# Reading an antibody interface on a bacterial glycosyltransferase

The target, from a bacterial glycosyltransferase family 2 protein: MPKISVLVAVYNTAEYLPQCLDSLLNQTLKDVEVVCVDDASTDDSLDILHQYAARDTRLKVIALDENRGQAHARNIGLSCATGDYIGFVDSDDWLGP

The starting antibody Fv: VH: QVQLQQSGADLVRPGASVKLSCTASGFTLLLQSIHWVKQRPEQGLEWIGRIHPIEREAKYAPKFQDKATLTADTSSNTAYLQLSSLTSEDTAVYYCGRLTGEISWGQGTTLTVSS VL: DIVMTQSQKLMSTSVGDRVSITCKASQIIDNRLAWYQQKPGQSPKPLIYLANKRATGVPDRFTGSGSGTDFTLTINNVQSDDLADYFCLQDYNFPYTFGAGTKLELK

Co-folded model of the target and the binder:
């Protein structure tokens, strides 16, 4: 069971997404679940998410059919989260070591 | 490996109902939409609708709104298409599939509505 | 509903040729367009998504282009295995809609 679930709403942020995901998955705390909700992106965002999920089972990807906005995407991610604590990170942002 | 395994061919009488199944393996049904498509002989493909279990909603093409009911059972990783009040116009091959993200289609279920 | 028009119902070609199959949407759909290949007795096989991205395992001789309303699937160096029906699909708005298809056959 993960200690922390980090929820990431994703829409057309392919340029920044690798930095964001690397920062989340390379934290000292290894007991993390990253829940990414793709809000019907039209760039490479969803492809990138799937590539990362194929290499790291802590990443869960939810793909939506329609862009319904960040709040909706976060609520969908929250309904799927299993961690003791919940964090939110913007998909165009990242965390230092 | 990702697969969508559909229920076998069915022969039914007009006026009946039928429930077609689509079981996923290699991924969880909860995380993405399952779409249903009708293909009639010598005719094109028609989108029936989709269900996204985590959003707890189904969307239907207007033509199928009174014909089709989409449901999902996440515990058995299975999506269902129920067709009601069957007529000869419902004779077709029915596909389930993921049409966004990783694309995959089931093998199809042939439904024949006899006279 | 968004109408997807494939004006070419049948195209004859030879192995080694270059073929372009067109699809026109009745309204702007940005890049929300996919191309599928279907052979008799088989499920549709994905070729292109988001107008120009190749699906996994699809040879690079298949390319998609266009945006807005006018889209093209180009097959370079046609192989005998490419003889099939080809459909476009828009996933811009519900209901999703398909083109009527273009059959590619050998001269």
């Amino acid at each position: 069971m993960p200690k922390i679930s980090v929820l990431v709403a994703v829409y057309n942020t392919a340029e920044y997404l690798p930095q964001c995901l690397d920062s989340l998955l390379n934290q000292t705390l290894k007991d993390v679940e990253v829940v990414c909700v793709d809000d019907a992106s039209t760039d490479d965002s969803l492809d990138i998410l799937h590539q990362y999920a194929a290499r790291d089972t802590r990443l869960k990807v939810i793909a939506l059919d329609e862009n319904r906005g960040q709040a909706h995407a976060r609520n969908i991610g929250l309904s799927c989260a299993t961690g003791d604590y919940i964090g939110f990170v913007d998909s165009d942002d990242w965390l230092g070591p | 490996q990702v697969q969508l395994q559909q229920s076998g061919a069915d022969l039914v009488r007009p006026g009946a109902s039928v429930k077609l199944s689509c079981t996923a393996s290699g991924f969880t049904l909860l995380l993405q939409s399952i779409h249903w498509v009708k293909q009639r002989p010598e005719q094109g493909l028609e989108w029936i609708g989709r269900i996204h279990p985590i959003e707890r909603e189904a969307k239907y093409a207007p033509k199928f709104q009174d014909k089709a009911t989409l449901t999902a059972d996440t515990s058995s990783n299975t999506a269902y298409l129920q067709l009601s009040s069957l007529t000869s116009e419902d004779t077709a091959v029915y596909y389930c599939g993921r049409l966004t993200g990783e694309i995959s289609w089931g093998q199809g279920t042939t439904l024949t509505v006899s006279s | 509903d968004i109408v997807m028009t494939q004006s070419q119902k049948l195209m004859s070609t030879s192995v080694g040729d270059r073929v372009s199959i067109t699809c026109k949407a009745s309204q702007i759909i940005d890049n929300r367009l996919a191309w599928y290949q279907q052979k008799p007795g088989q499920s549709p096989k994905p070729l292109i998504y988001l107008a120009n991205k190749r699906a996994t395992g699809v040879p690079d001789r298949f390319t998609g282009s266009g945006s807005g309303t006018d889209f093209t699937l180009t097959i370079n160096n046609v192989q005998s295995d490419d003889l099939a029906d080809y459909f476009c699909l828009q996933d811009y708005n519900f209901p999703y809609t398909f083109g009527a298809g273009t059959k590619l056959e050998l001269k």

The site centred on a target strand, Lys60 to Leu64, and the loop after it, carrying Asp65, Glu66 and Arg68. Helical residues His72, Ile76 and Cys80 lay on one flank. On the other were the Ala40 to Asp43 loop and a helix bearing Asp44, Leu46, Asp47 and His50.

All structures and binding outcomes here came from computation, and none from experiment. Antibody residues are marked HC (heavy chain) or LC (light chain) and numbered sequentially along each chain; unmarked residues belong to the target. Each step was compared with the current lead, initially the starting Fv.

## 1. HC Glu102→Ser

HC Glu102, in CDR-H3, only grazed the target's His50. Swapping it for serine left predicted affinity about level, and the mutation was not kept. Serine grazed the same histidine, suggesting that the acidic side chain had contributed little.

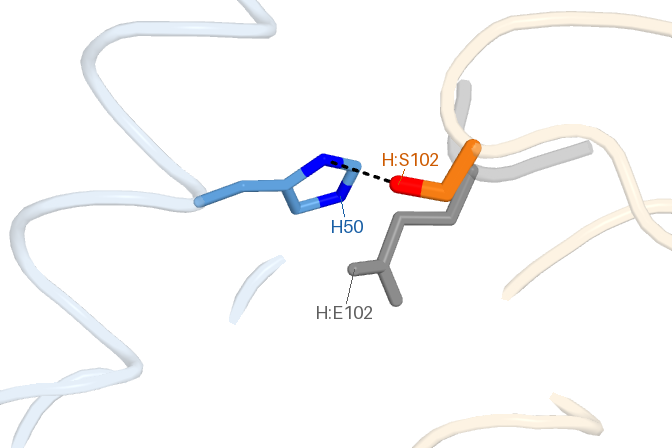
HC Glu102→Ser beside His50, with the old side chain in gray, the new one in orange and target residues in blue. The close-ups each come from a single predicted structure, whose polar contacts are dashed; some don't hold up in repeat predictions, and the text doesn't count them.

## 2. LC Tyr49→Phe

The framework residue LC Tyr49 lay against Asp47 and hydrogen-bonded to it. The phenylalanine variant was predicted to bind more weakly and was dropped. Its ring made no stable target contact, and LC Lys53 lost both its salt bridge to Asp47 and its hydrogen bond to the Asp43 backbone. The missing hydroxyl had probably helped organize this polar corner.

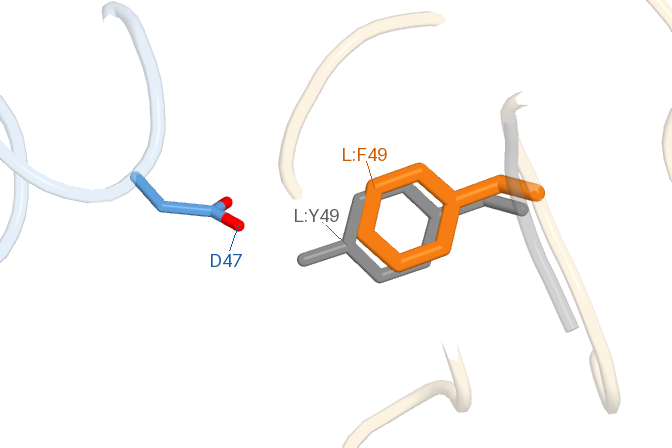
LC Tyr49→Phe and the target's Asp47.

## 3. HC Leu31→Ile

In CDR-H1, HC Leu31 rested on Lys60 and Ile62 and formed a backbone-to-backbone hydrogen bond with Ala63. Isoleucine ranked far worse, leaving the lead unchanged. No reliable pose emerged, so the cause was uncertain. Isoleucine branches at the beta carbon, right beside the main chain, which may have hindered the close approach to the target strand.

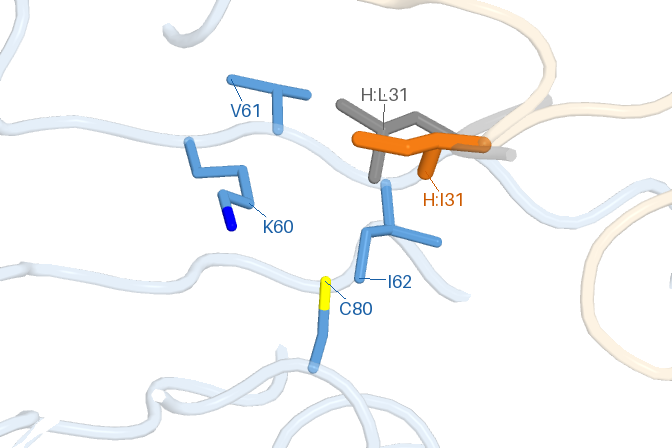
HC Leu31→Ile overlaid on the earlier design's pose, with Lys60, Val61, Ile62 and Cys80.

## 4. LC Tyr49→Arg

This step replaced the tyrosine hydrogen-bonded to Asp47 with arginine. The mutation was computed to be roughly neutral, and tyrosine stayed. Arginine formed a salt bridge with Asp47, although LC Lys53 lost its bond to the Asp43 backbone. Taken with step 2, this suggested that a polar partner for the carboxylate mattered more than an aromatic ring.

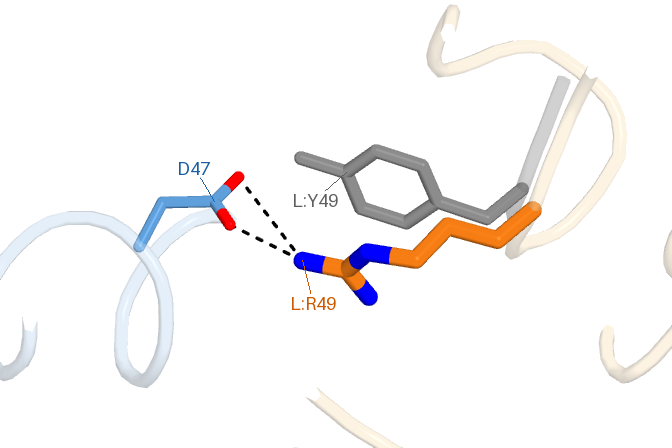
LC Tyr49→Arg next to Asp47.

## 5. HC Ser33→Gln

HC Ser33, in CDR-H1, hydrogen-bonded to Asp65. With glutamine there, predicted affinity fell sharply, and the variant was discarded. The complex could not be modelled with confidence. Glutamine can also donate hydrogen bonds, so its extra length was the likelier problem in a space that suited serine.

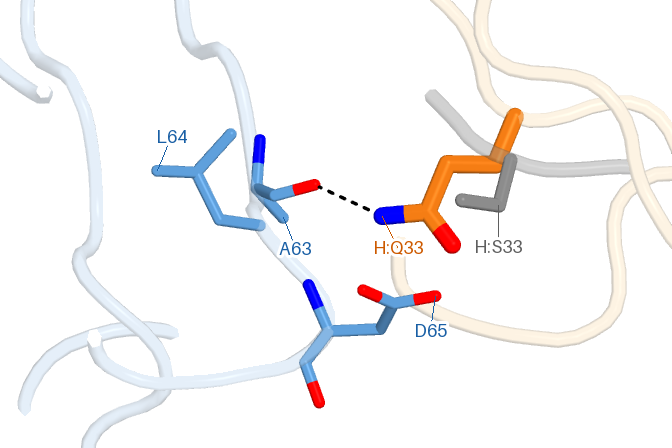
HC Ser33→Gln with Ala63, Leu64 and Asp65.

## 6. HC Arg50→Ala

HC Arg50, in CDR-H2, lay against Asp65 and formed salt bridges with it and Glu66, but also sat near the positive Arg68. Alanine ranked about the same and was not adopted. It scarcely reached Asp65, while LC Phe94 gained packing there. Relief from charge repulsion, along with that packing, may have offset the lost salt bridges.

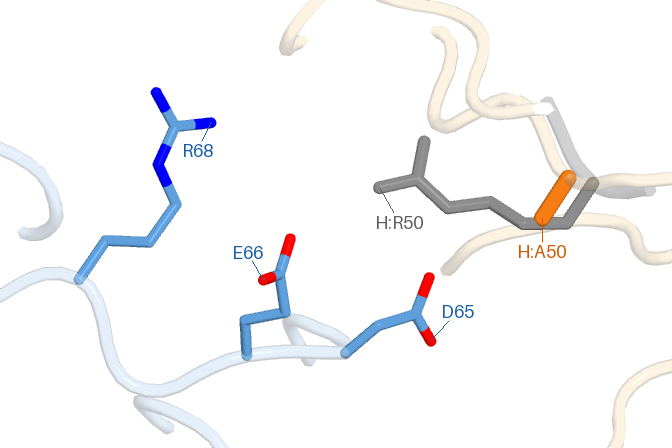
HC Arg50→Ala with Asp65, Glu66 and Arg68.

## 7. HC His52→Ile

HC His52, also in CDR-H2, hydrogen-bonded to the Ala63 backbone and leaned on Leu64. The modelled interface deteriorated with isoleucine, so histidine remained. The new side chain only brushed Arg68. HC Leu31 lost its own bond to Ala63 and HC Ile54 slipped off Ile76, despite some new contacts elsewhere. The histidine had apparently helped hold the heavy chain against the strand.

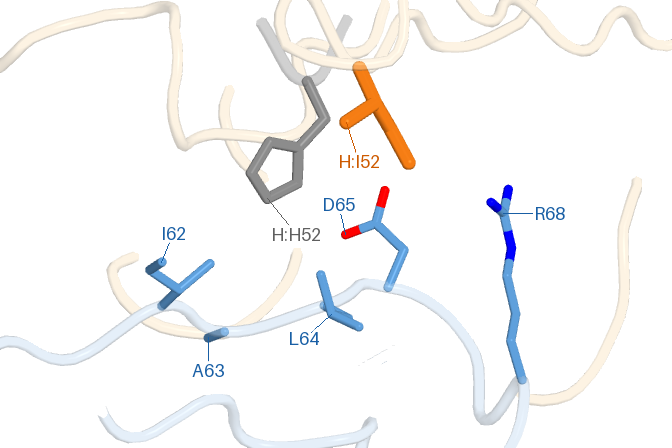
HC His52→Ile alongside Ile62 through Asp65, and Arg68.

## 8. HC Arg50→Ser

Here serine replaced the arginine that bridged Asp65 and Glu66. Predicted affinity hardly moved, and the lead stood. Serine made only glancing contact with Asp65, but HC His35 gained a hydrogen bond to that residue and HC Gln32 settled against Ala63. As with alanine, neighbours seemed able to compensate for the arginine.

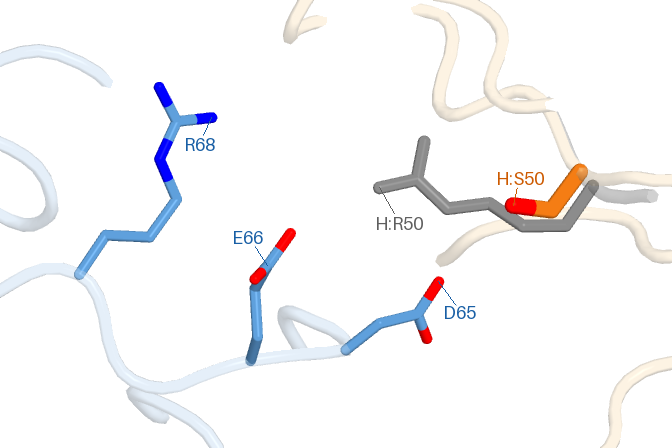
HC Arg50→Ser with Asp65, Glu66 and Arg68.

## 9. HC Leu31→Phe

Phenylalanine took the place of the leucine that covered Lys60 and Ile62 and bonded to Ala63 through its backbone. This variant was predicted to bind more tightly and became the current lead. It kept the Ala63 bond and the Ile62 packing, and HC Lys59 no longer sat close to the like-charged Arg68. Phenylalanine, like leucine, is unbranched at the beta carbon, and its broad ring plausibly covered the hydrophobic surface better.

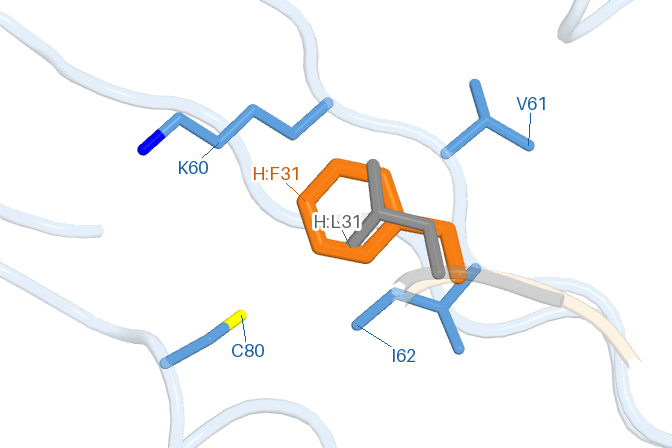
HC Leu31→Phe with Lys60, Val61, Ile62 and Cys80.

## 10. HC Gln32→Glu

HC Gln32, in CDR-H1, had only a light contact with Ala63. Glutamate made no clear difference to the ranking and was not carried forward. It hydrogen-bonded to His50 and pressed against Ala63, but HC Thr100 lost its bond to Asp65, and HC Glu55 came near that same acid. The gains and losses may have cancelled.

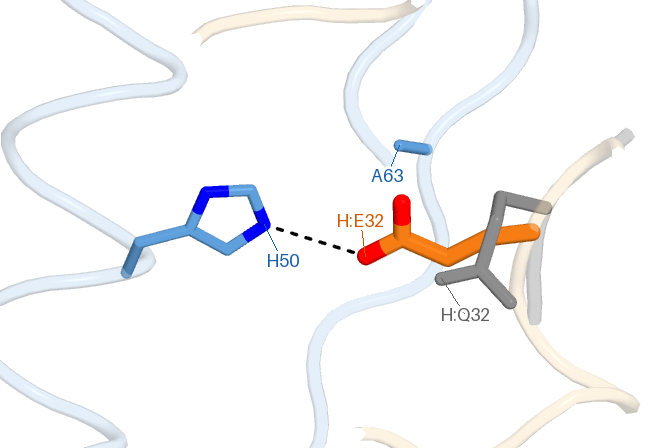
HC Gln32→Glu with His50 and Ala63.

## 11. HC Phe31→Val

The lead's HC Phe31 sat on Ile62 with its backbone bonded to Ala63. Valine was computed to be strongly unfavorable, and phenylalanine was retained. There was no trustworthy pose to inspect. Still, valine shares isoleucine's beta branch, strengthening the inference that shape mattered here as well as hydrophobicity.

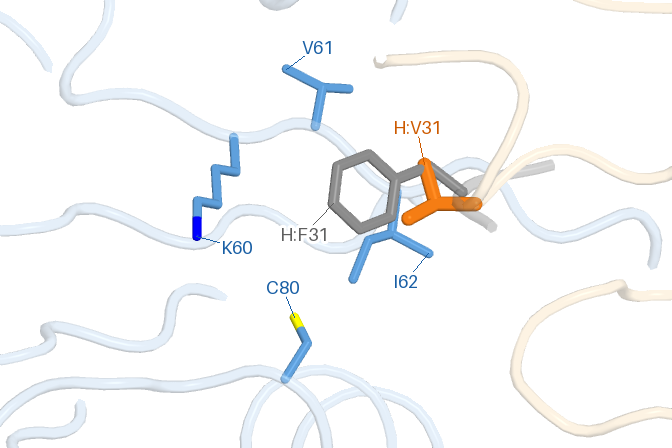
HC Phe31→Val overlaid on the earlier design's pose, with Lys60, Val61, Ile62 and Cys80.

## 12. HC His52→Leu

Leucine was tried in place of the histidine that engaged Ala63 and Leu64. The variant was predicted to bind much more weakly and was set aside. Leucine found no lasting contact, HC Phe31 lost its Ala63 bond, and HC Ile54 came away from Ile62 and Cys80. New contacts with Asp65 and Cys80 from other residues did not compensate. Neither aliphatic replacement could supply histidine's side-chain hydrogen bond, a likely shared cause.

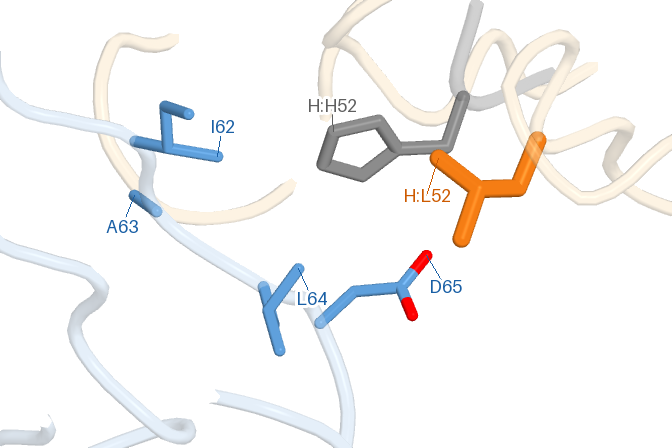
HC His52→Leu beside Ile62, Ala63, Leu64 and Asp65.

## 13. LC Leu50→Tyr

LC Leu50, in CDR-L2, nestled against Thr42. Predicted affinity fell with tyrosine, and the lead kept leucine. The ring skimmed Ser41, Asp43, Leu46 and Asp47 without packing firmly, while LC Arg32 and LC Lys53 lost hydrogen bonds to the backbones of Ala40 and Asp43, respectively. Its bulk probably disturbed the light chain's fit to this loop.

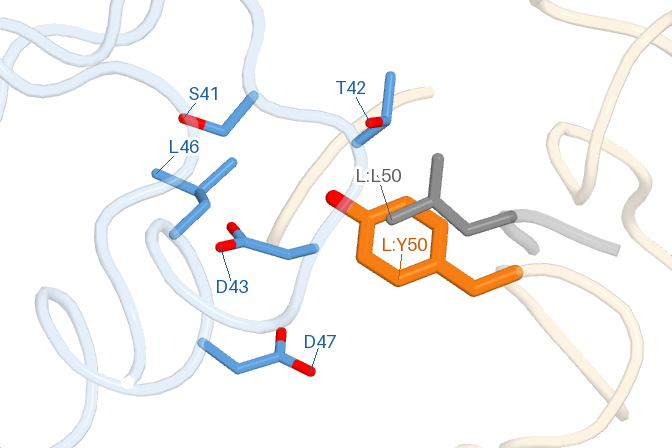
LC Leu50→Tyr with Ser41, Thr42, Asp43, Leu46 and Asp47.

## 14. HC Thr100→Asn

In the current lead, HC Thr100 of CDR-H3 hydrogen-bonded to Asp65. The modelled interface improved with asparagine, and this variant took over as lead. Asparagine lay against Leu46 instead, and HC Arg50 was no longer close to Arg68. Reduced repulsion may have helped, though the contacts did not clearly explain the gain.

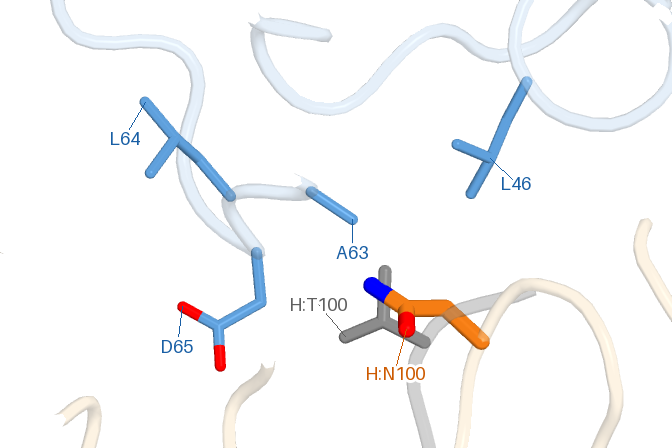
HC Thr100→Asn with Leu46, Ala63, Leu64 and Asp65.

## 15. HC Asn100→Ile

Isoleucine then replaced the asparagine resting on Leu46. The two ranked about equally, so asparagine stayed. Isoleucine packed against Asp65, and HC Glu102 closed in on His50. With such different side chains faring alike, this position appeared to need neither a hydrogen bond to Asp65 nor a polar group.

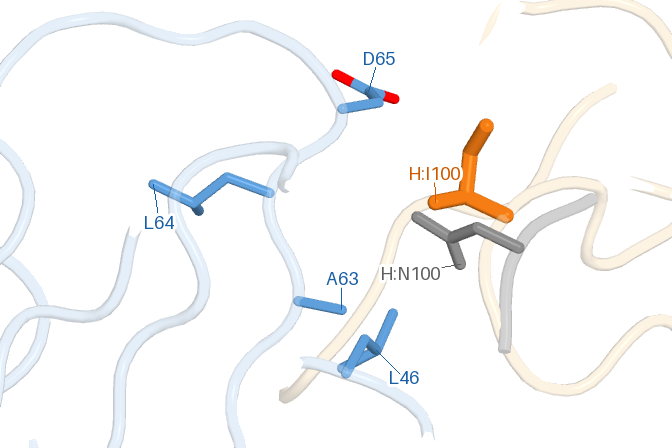
HC Asn100→Ile with Leu46, Ala63, Leu64 and Asp65.

## 16. LC Tyr96→Trp

LC Tyr96, in CDR-L3, was only marginally in contact with Asp65. Tryptophan ranked worse and was not kept. It did pack against Asp65, and HC His35 and HC Lys59 gained polar contacts with Asp65 and Glu66. However, packing was lost at Lys60, Leu46 and Asp47, and HC Arg50 again approached Arg68. The larger ring may have shifted the whole antibody.

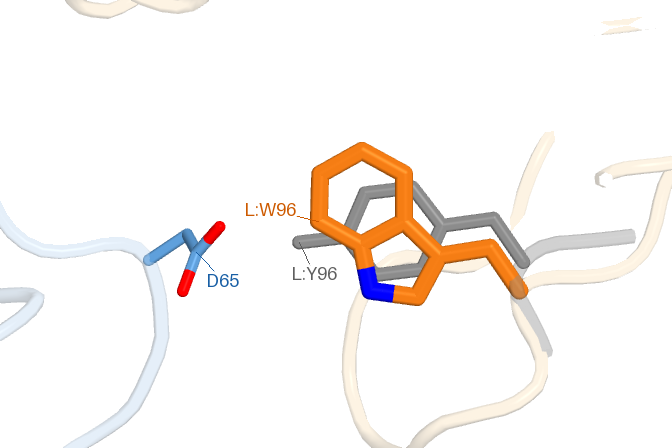
LC Tyr96→Trp beside Asp65.

## What this target wants from a binder

The best design came from step 14. It carried HC Leu31→Phe/Thr100→Asn, had a confidently modelled interface and ranked far better than the start.

Its sequence: VH: QVQLQQSGADLVRPGASVKLSCTASGFTLLFQSIHWVKQRPEQGLEWIGRIHPIEREAKYAPKFQDKATLTADTSSNTAYLQLSSLTSEDTAVYYCGRLNGEISWGQGTTLTVSS VL: DIVMTQSQKLMSTSVGDRVSITCKASQIIDNRLAWYQQKPGQSPKPLIYLANKRATGVPDRFTGSGSGTDFTLTINNVQSDDLADYFCLQDYNFPYTFGAGTKLELK

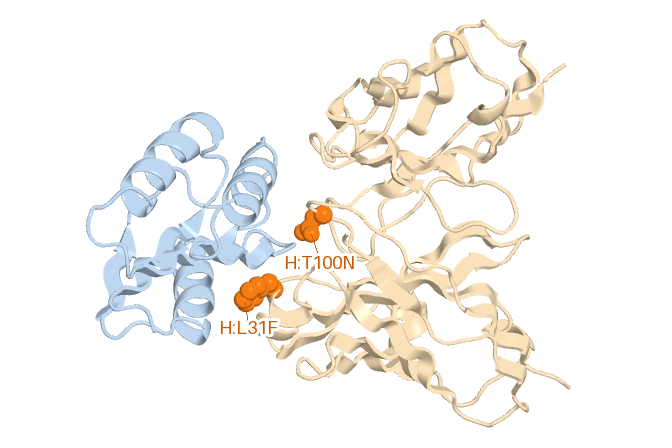
The whole final complex, with the target in pale blue, the binder in pale orange and side chains that differ from the start as orange spheres.

Along the target strand, the predictions favored a large hydrophobic residue without a beta branch at HC 31. Phenylalanine did best, covering Lys60 to Ile62 in the final model while its backbone bonded to Ala63. They also favored histidine at HC 52 for the Ala63 backbone, and the small serine at HC 33 for Asp65. Nearby, HC Ile54 covered Ile62, Ile76 and Cys80, and HC Glu55 and HC Glu57 paired with Arg68, although these three were never varied.

On the light chain, the predictions favored a hydrogen-bond donor for Asp47 at LC 49, either tyrosine or arginine, and leucine against Thr42 at LC 50. LC Asn31, LC Arg32 and LC Lys53, also untested, held the backbone of the adjoining target loop. At HC 100, asparagine was preferred to threonine, with isoleucine comparable to asparagine, while HC 32, HC 50 and HC 102 tolerated the replacements tried.

The predictions argued against beta branching at HC 31, aliphatic residues at HC 52, glutamine's length at HC 33, a nonpolar ring at LC 49, and extra bulk at LC 50 or LC 96. Above all, they favored preserving the hydrogen bonds to the target's backbone at Ala63.